Biochemist: The target is a DUF370 domain-containing protein from Eubacteriales: MILHIGAREMVFLKDIVAIIRYEGLSQSKDGKSYLGELKAQNHLVDISGGRPSSLVVLKDGRCYLSAISAPTLLHRYEEGGLLDGDEQL

The starting antibody Fv, numbered sequentially along each chain, is: VH: QVQLVQSGAEVKKPGASVKLSCKASGFTFTNYYLSWVRQAPGQGLEWMGEIDLGSGSTNYAQKFQGRVTITADTSTSTAYMELSSLRSEDTAVYYCARQDPPAVRSENYYILRSGPSWGQGTLVTVSS VL: DIQMTQSPSSLSASVGDKVTITCHASQGIIIILAWYQQKPGKAPKPLIYAASNLESGVPSRFSGGGSGADYTLTISSLQPEDFATYYCQQDLRLPLTFGQGTKVEIK

This is the structural model for those sequences.
């Protein structure tokens, strides 16, 4: 089962640790520190085109900044992460 | 109901290998990760590694890289952990644990895991 | 690797006492932290996930909190069955790591 997270990127559902609202992260001290650590470690992949809306956290430590909102990604996740025109669920 | 039933206790000499099993029931085996965690007598918990039961892909803690091999047999719904070049400090109870399904949290629209389901544990004694 | 340090290593308390255990991560883990209870001879039992969410069947006297790198487990009114060792674990990043444990003894 895979989830489309924008910019033609896809991840396996069972590898996702969390999907987080970017606004909440960017406005808190702890969130800013976490984002800074990700950048310093080269673990942050920005696929948002400069307009981040969500952070997708993977178990291997990689994180994607996506332009797709956290509620939208969560909705897709709950529906089984369908690929475009491919599979049920 | 989810069950993880582990193989029986083992006694080994230093330098030998041990292969433990974890037979699963009550869930679709290939949909989950399964991990191995050990606990030396009187000590804390130590994560050793995991396997994607569907793909066979593994991740190991650096401390065990090169000594641990985690495998699975989907036809018998059984996971295995083999630890080689045993030493006295490898004496421990070894647990298998299934990662529980992702839990959904609405507070910040993020998905978090609930705690795993554990096997009963297997004592491995390495005596010199 | 993310190191988890618990405090205290052990404590003694009376039935009815409020007990607080702390867990410090070597870097921020954004509430992706679990708590486990383990009684002698038994496998660990999950208590809390995502820092503050009770696992099914866990009594409401248990609660969790914290953010960033610093987290707490609280037992609001200690009961005799709460004699156990408690572990925190970060679940953010492989390798998964546990605190060293906190042994709670009932006077």
């Amino acid at each position: 089962m895979i989830l489309h997270i924008g910019a033609r990127e896809m991840v396996f559902l069972k590898d996702i640790v969390a999907i987080i609202r970017y606004e909440g992260l960017s406005q808190s001290k702890d969130g800013k520190s976490y984002l800074g650590e990700l950048k310093a470690q080269n673990h942050l992949v920005d696929i948002s085109g400069g307009r981040p809306s969500s952070l997708v956290v993977l178990k291997d430590g990689r994180c994607y900044l996506s332009a797709i909102s956290a509620p939208t990604l969560l909705h897709r996740y709950e529906e089984g992460g369908l690929l475009d025109g491919d599979e049920q669920l | 109901q989810v069950q993880l039933v582990q193989s029986g206790a083992e006694v080994k000499k230093p330098g030998a290998s041990v292969k433990l099993s974890c037979k699963a029931s009550g869930f679709t085996f290939t949909n989950y990760y399964l991990s191995w965690v050990r606990q030396a007598p009187g000590q804390g918990l130590e994560w050793m590694g995991e396997i994607d039961l569907g793909s066979g892909s593994t991740n190991y803690a650096q401390k065990f890289q090169g000594r641990v091999t985690i495998t699975a047999d989907t036809s018998t719904s059984t996971a295995y952990m083999e630890l080689s070049s045993l030493r006295s400090e490898d004496t421990a109870v070894y647990y298998c644990a299934r990662q529980d399904p992702p839990a959904v949290r609405s507070e910040n629209y993020y998905i978090l895991r609930s705690g795993p389901s554990w096997g009963q544990g297997t004592l491995v004694t390495v005596s010199s | 690797d993310i190191q988890m340090t618990q405090s205290p290593s052990s404590l003694s308390a009376s039935v009815g006492d409020k007990v607080t255990i702390t867990c410090h991560a070597s870097q921020g883990i954004i509430i992706i932290l679990a708590w486990y209870q383990q009684k002698p001879g038994k496998a660990p039992k999950p208590l809390i996930y995502a820092a503050s969410n009770l696992e099914s069947g866990v009594p409401s006297r248990f609660s969790g909190g914290g953010s960033g790198a610093d987290y707490t487990l609280t037992i609001s009114s200690l009961q005799p069955e709460d004699f156990a060792t408690y572990y925190c674990q970060q679940d953010l990043r492989l390798p998964l790591t546990f605190g060293q444990g906190t042994k709670v003894e009932i006077k």

Structural biologist: All structures and effects here come from computation, with nothing measured experimentally.

Biochemist: What does the first trial do with heavy Arg113Asn, light Gln27Thr and light Gly28Tyr?

Structural biologist: Heavy Arg113 rests on target Val17, near the like-charged Lys59. Both light residues graze target Glu37. Computed binding goes down, so the starting design stays. Light Thr27 hydrogen-bonds to Glu37 and light Tyr28 meets target Asp30, Ser33 and Tyr34, but heavy Asn113 makes little contact and light Gly68 loses its bond to Asp30. The losses may outweigh the gains.

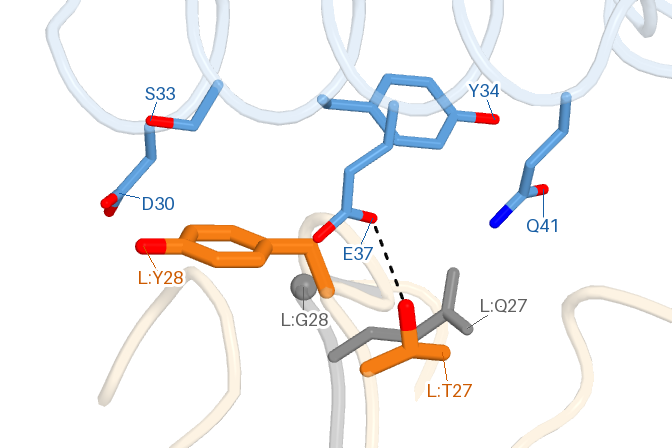
Light Gly28Tyr and Gln27Thr near target Asp30, Ser33, Tyr34 and Glu37, with old side chains gray, new ones orange and target residues blue. Each close-up shows one of several predicted models, with close polar atoms joined by dashes; the text counts only contacts that most of the models share.

Biochemist: And heavy Glu50Lys?

Structural biologist: The glutamate forms a salt bridge with target Lys59. The predicted effect is strongly negative, and no reliable bound structure emerges. Reversing the charge probably turns attraction into repulsion.

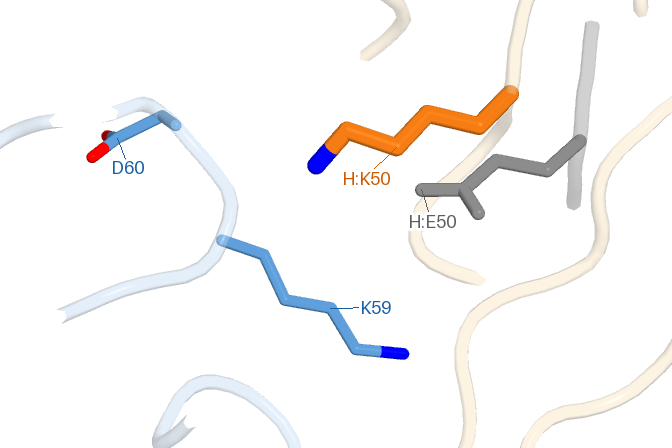
Heavy Glu50Lys beside target Lys59 and Asp60.

Biochemist: What about heavy Tyr33Asp with light Ile32Val and Leu92Pro?

Structural biologist: Heavy Tyr33 lies against target Lys14 and Lys59 and hydrogen-bonds to Asp15. Light Ile32 contacts target Val17, which light Leu92 brushes. This combination is far inferior by the score. The model cannot place the antibody with confidence. Lost packing or a proline-constrained loop could be responsible.

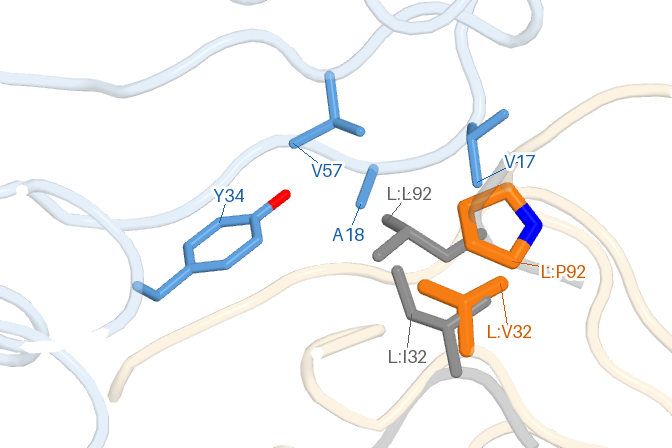
Light Leu92Pro and Ile32Val near target Val17, Ala18, Tyr34 and Val57.

Biochemist: Does heavy Gln99Asn matter?

Structural biologist: This CDR-H3 glutamine has no consistent target contact. Computed binding is essentially unchanged. Asparagine finds no partner either, though light Arg93 gains a hydrogen bond to target His43. The mutation is not kept.

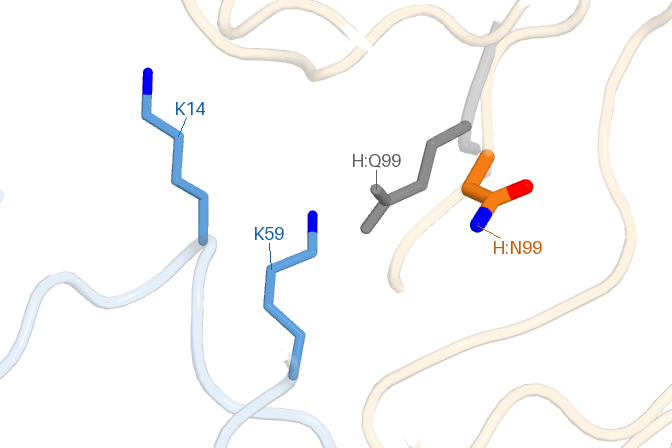
Heavy Gln99Asn with target Lys14 and Lys59.

Biochemist: How about heavy Asn108Thr?

Structural biologist: The asparagine pairs backbone to backbone with target Arg21. The predicted effect is neutral, so asparagine stays. Threonine adds contact with target Gly24 and keeps the backbone bond, which presumably explains the tolerance.

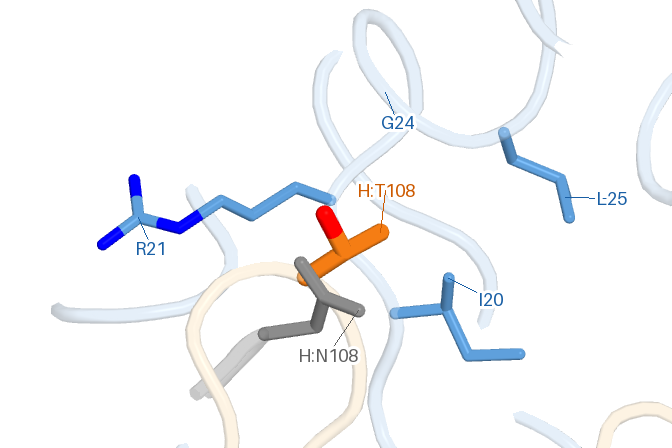
Heavy Asn108Thr near target Arg21 and Gly24.

Biochemist: What happens with heavy Asp52Glu?

Structural biologist: This CDR-H2 aspartate nestles against target Lys14 in a salt bridge. The mutation is predicted to diminish binding sharply, leaving no dependable pose. Since the charge is unchanged, the extra methylene probably spoils a close fit.

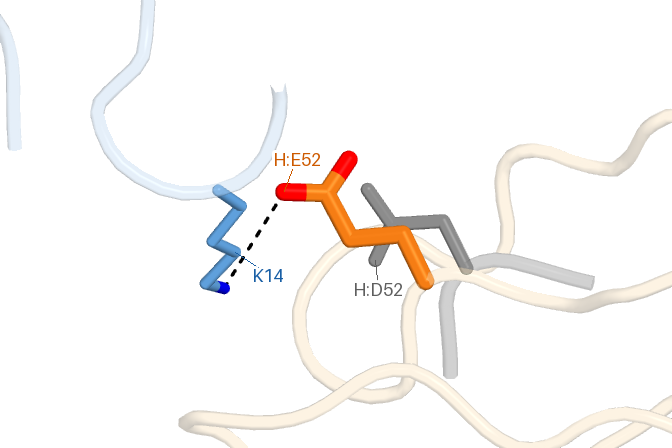
Heavy Asp52Glu beside target Lys14.

Biochemist: And heavy Ala103Ile?

Structural biologist: The alanine, in CDR-H3, has no lasting contact with the target. Computed binding goes up, making this the current lead. Isoleucine reaches Leu74, Tyr77 and Glu78 on a target helix. Burying that largely hydrophobic surface apparently outweighs light Leu94 losing its contacts with target Lys59.

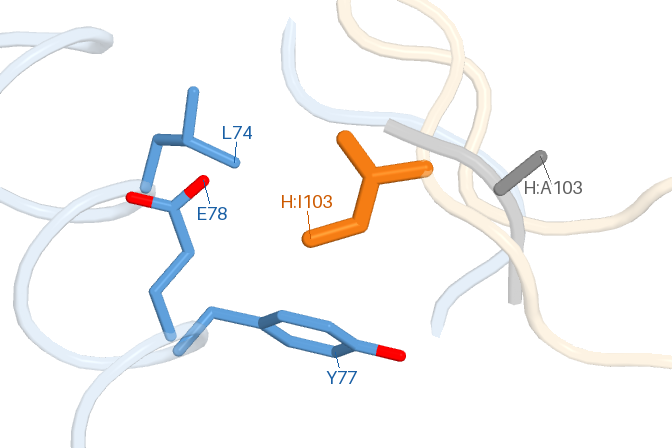
Heavy Ala103Ile with target Leu74, Tyr77 and Glu78.

Biochemist: What comes of heavy Asn31Lys, Gly54Glu and Pro101Val together?

Structural biologist: Heavy Asn31 and Gly54 only skim target Lys14, and heavy Pro101 skims target Tyr77. The set is computed to be favorable, and all three carry forward. Heavy Glu54 adds a salt bridge to Lys14, while the other two remain marginal contacts. The bridge is a plausible cause, but it is not tested alone.

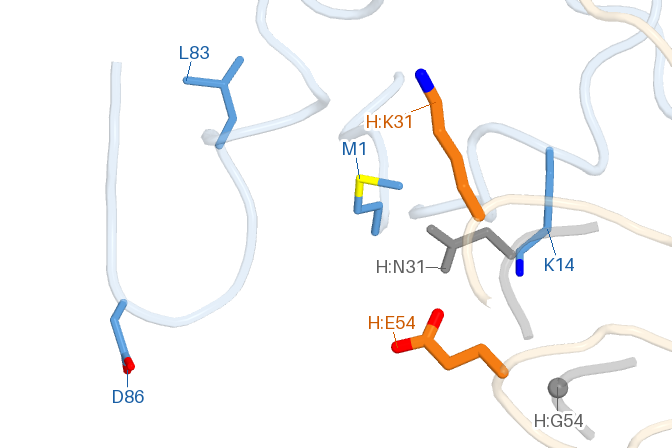
Heavy Asn31Lys and Gly54Glu near target Lys14 and Asp86.

Biochemist: How does heavy Arg113Lys fare?

Structural biologist: The arginine still sits against target Val17, close to Lys59's positive charge. Lysine is predicted to boost binding and joins the current lead. It hydrogen-bonds to the backbone of target Lys14 and Ile16 and contacts Ile16 and Val17. Its compact amino group seems to suit those carbonyls while avoiding Lys59.

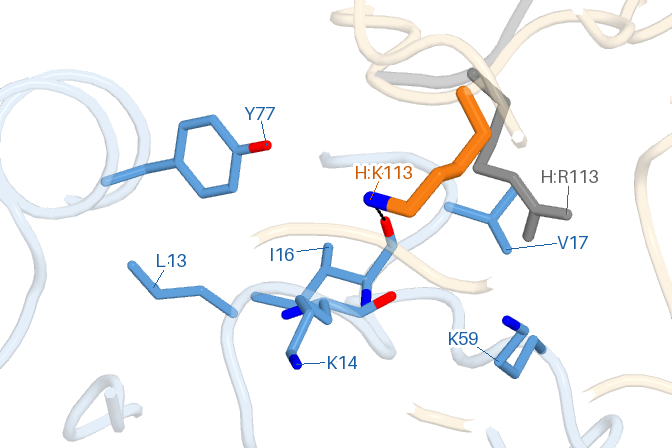
Heavy Arg113Lys among target Lys14, Ile16, Val17 and Lys59.

Biochemist: What about heavy Glu54Asp and Tyr110Val with light Leu94Tyr?

Structural biologist: Heavy Glu54 bridges to target Lys14. Heavy Tyr110 covers target Ile19, Ala70 and Leu74, bonding to Arg21 and the Ile19 backbone. Light Leu94 is back against target Lys59, with a backbone bond. Computed binding goes down steeply. Heavy Asp54 loses the bridge, heavy Val110 loses Ala70 and Arg21, and light Tyr94 touches target Asp60 but drops the backbone bond. Any of these could contribute.

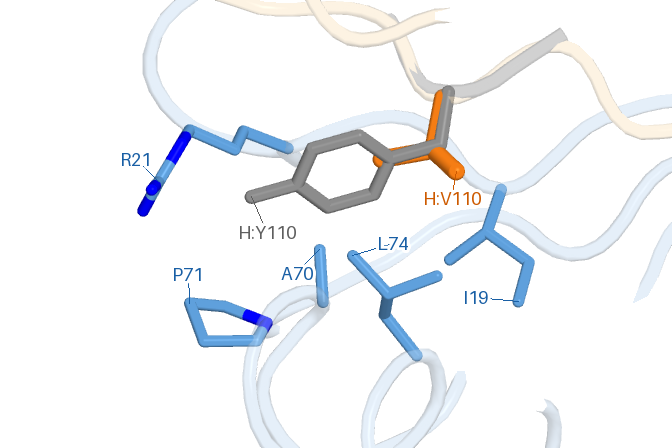
Heavy Tyr110Val with target Ile19, Arg21, Ala70 and Leu74.

Biochemist: And light Ile30Val?

Structural biologist: This CDR-L1 isoleucine leans on target Tyr34. Valine is far inferior by the score. It still touches Tyr34, but heavy Lys113 loses both bonds to the target backbone and lies near Lys59. Perhaps removing one carbon shifts how the whole antibody sits.

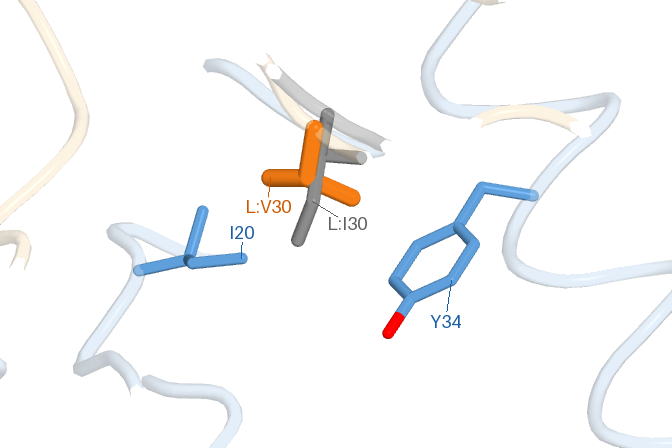
Light Ile30Val near target Ile20 and Tyr34.

Biochemist: What do heavy Thr30Ala, Tyr110Phe and Leu112Thr do?

Structural biologist: Heavy Thr30 bonds through its backbone to target Lys14, and heavy Tyr110 has the contacts just described. Heavy Leu112 fits against target Ile16, Ile19 and Tyr77, pairing with the Val17 backbone. The trial is computed to be highly unfavorable. Heavy Ala30 keeps its bond, heavy Phe110 still packs but loses the Arg21 hydrogen bond, and heavy Thr112 only grazes Val17. Losing leucine's hydrophobic contacts is a likely factor, though not isolated.

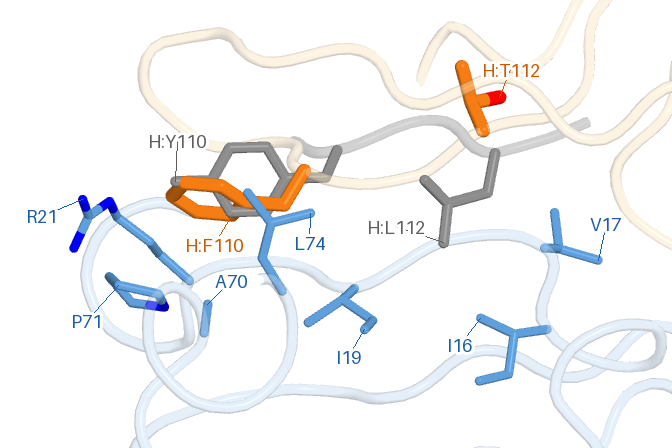
Heavy Tyr110Phe and Leu112Thr near target Ile16, Val17, Ile19 and Arg21.

Biochemist: How about heavy Tyr109Ile?

Structural biologist: The ring lies on Ile20 in a target strand. The predicted effect is negative. Isoleucine touches both Ile20 and Ala18, yet heavy Lys113 loses its bond to target Ile16. A flat ring may position the loop better than a branched side chain.

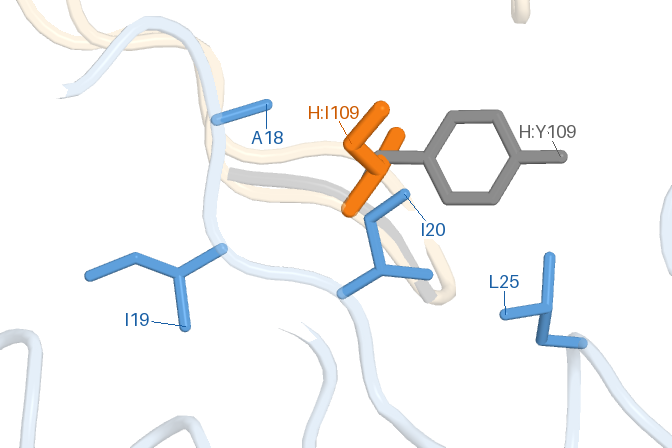
Heavy Tyr109Ile beside target Ala18 and Ile20.

Biochemist: And heavy Tyr32Trp?

Structural biologist: This CDR-H1 tyrosine only brushes target Lys14. Computed binding goes down markedly. Tryptophan adds no contact, while hydrogen bonds to target Ile16, Glu37 and Gln41 disappear elsewhere. Its bulk may disturb neighboring loops, but the local contacts give no explanation.

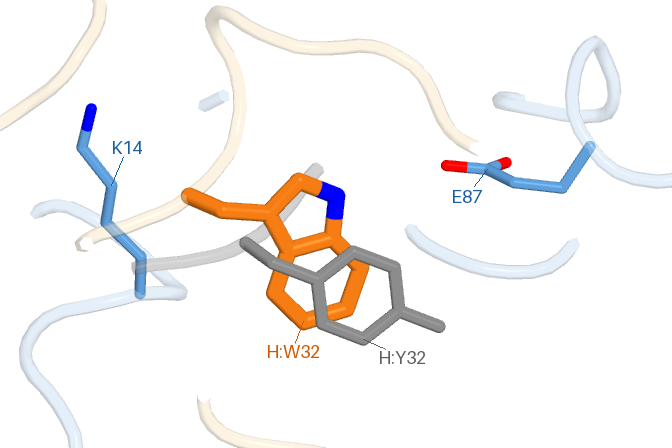
Heavy Tyr32Trp with target Lys14 and Glu87.

Biochemist: What is the effect of light Asp91Tyr?

Structural biologist: The aspartate, in CDR-L3, has only glancing contact with target Val17. Tyrosine is superior by the score and enters the current lead. Its contact is just as faint, so the interface does not explain the gain. It might support the surrounding loops.

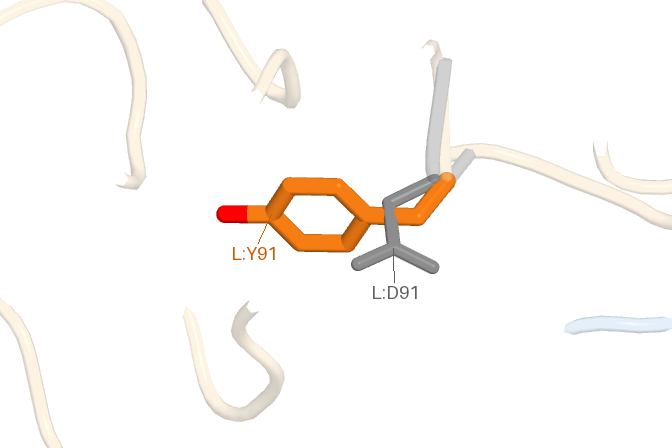
Light Asp91Tyr, with no target residue close enough to be drawn.

Biochemist: And heavy Arg105Lys?

Structural biologist: The arginine makes a salt bridge with target Glu78. Computed binding hardly moves, and arginine is retained. Lysine gives up the bridge and merely grazes target Leu74, suggesting that this charge pair contributes little.

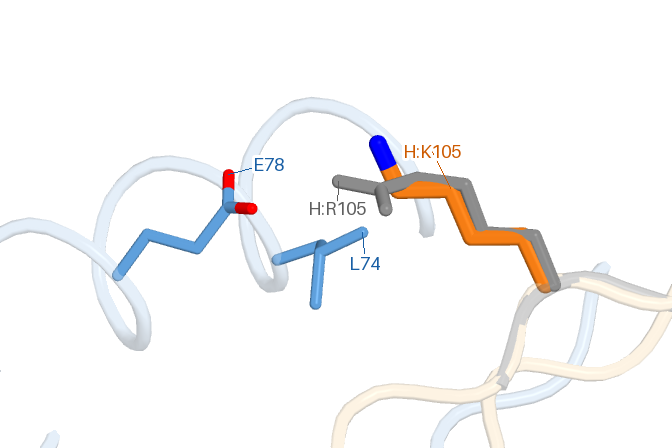
Heavy Arg105Lys near target Leu74 and Glu78.

Biochemist: What happens with heavy Tyr110Gly?

Structural biologist: The tyrosine now spans target Ile19, Ala70, Pro71 and Leu74, still bonding to Arg21. The mutation is predicted to diminish binding greatly. Only the backbone bond to Ile19 survives at this position. Made alone, this change points to the side chain's importance, consistent with the valine and phenylalanine trials.

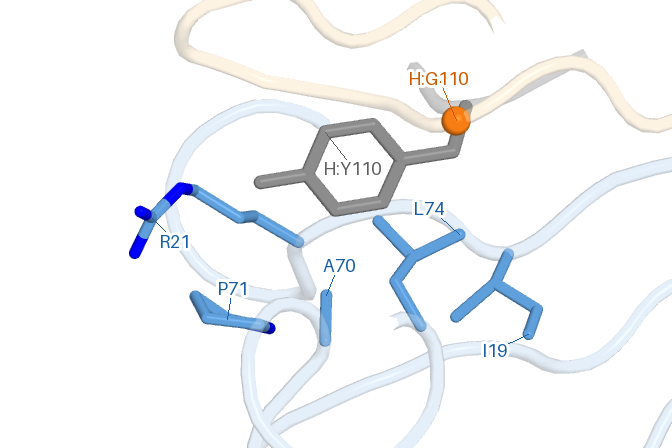
Heavy Tyr110Gly with target Ile19, Arg21, Ala70, Pro71 and Leu74.

Biochemist: What about heavy Tyr33Asp, Glu54Gly and Lys113Leu?

Structural biologist: All three original residues engage target Lys14: heavy Tyr33 by packing, Glu54 by charge and Lys113 through the target's backbone. The predicted effect is strongly negative. Heavy Asp33 gains a salt bridge to target Lys59 and heavy Leu113 keeps the Val17 contact, but those Lys14 interactions vanish, as does heavy Thr30's. That collective loss probably outweighs the new bridge.

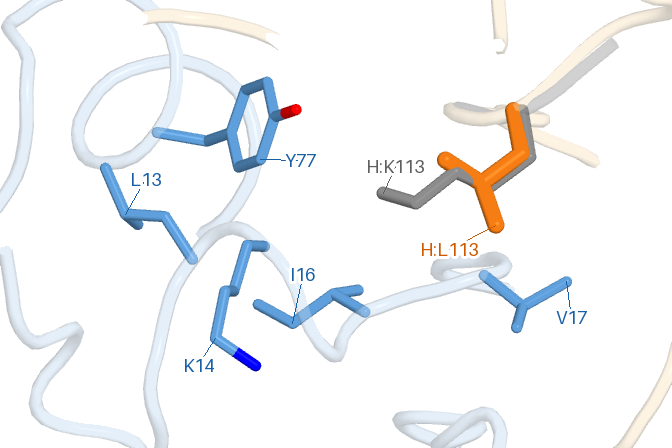
Heavy Lys113Leu near target Lys14, Ile16 and Val17.

Biochemist: Which design is best overall?

Structural biologist: The one carrying heavy Asn31Lys, Gly54Glu, Pro101Val, Ala103Ile and Arg113Lys with light Asp91Tyr. It is far superior to the start by the score, with a confidently predicted interface.

Its sequence is: VH: QVQLVQSGAEVKKPGASVKLSCKASGFTFTKYYLSWVRQAPGQGLEWMGEIDLESGSTNYAQKFQGRVTITADTSTSTAYMELSSLRSEDTAVYYCARQDVPIVRSENYYILKSGPSWGQGTLVTVSS VL: DIQMTQSPSSLSASVGDKVTITCHASQGIIIILAWYQQKPGKAPKPLIYAASNLESGVPSRFSGGGSGADYTLTISSLQPEDFATYYCQQYLRLPLTFGQGTKVEIK

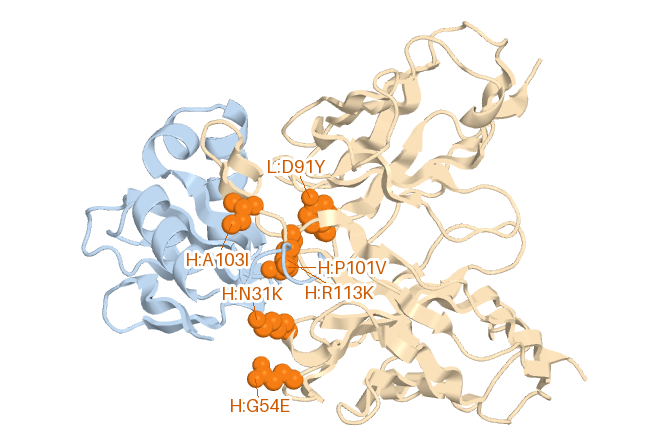
The final complex, with the target pale blue, the binder pale orange and side chains that differ from the start as orange spheres.

Biochemist: So what does this target want from a binder?

Structural biologist: The predictions favor a CDR-H3 that pairs with the target backbone at Val17, Ile19 and Arg21 and covers the hydrophobic surface alongside, using tyrosines at heavy 109 and 110, leucine at 112 and isoleucine at 103. Lysine at heavy 113 suits the backbone of target Lys14 and Ile16.

They also favor acids facing the target's lysines: heavy Glu50 for Lys59, and heavy Asp52 and probably Glu54 for Lys14, with heavy Tyr33 against both lysines. The light chain does best with Ile30 against target Tyr34 and with tyrosine at 91.

The changes to avoid are a positive charge at heavy 50, a longer acid at heavy 52, tryptophan at heavy 32, and smaller side chains at heavy 109, heavy 110 or light 30. Heavy 99, 105 and 108 tolerate the conservative swaps tried, but elsewhere a single carbon can greatly change predicted binding.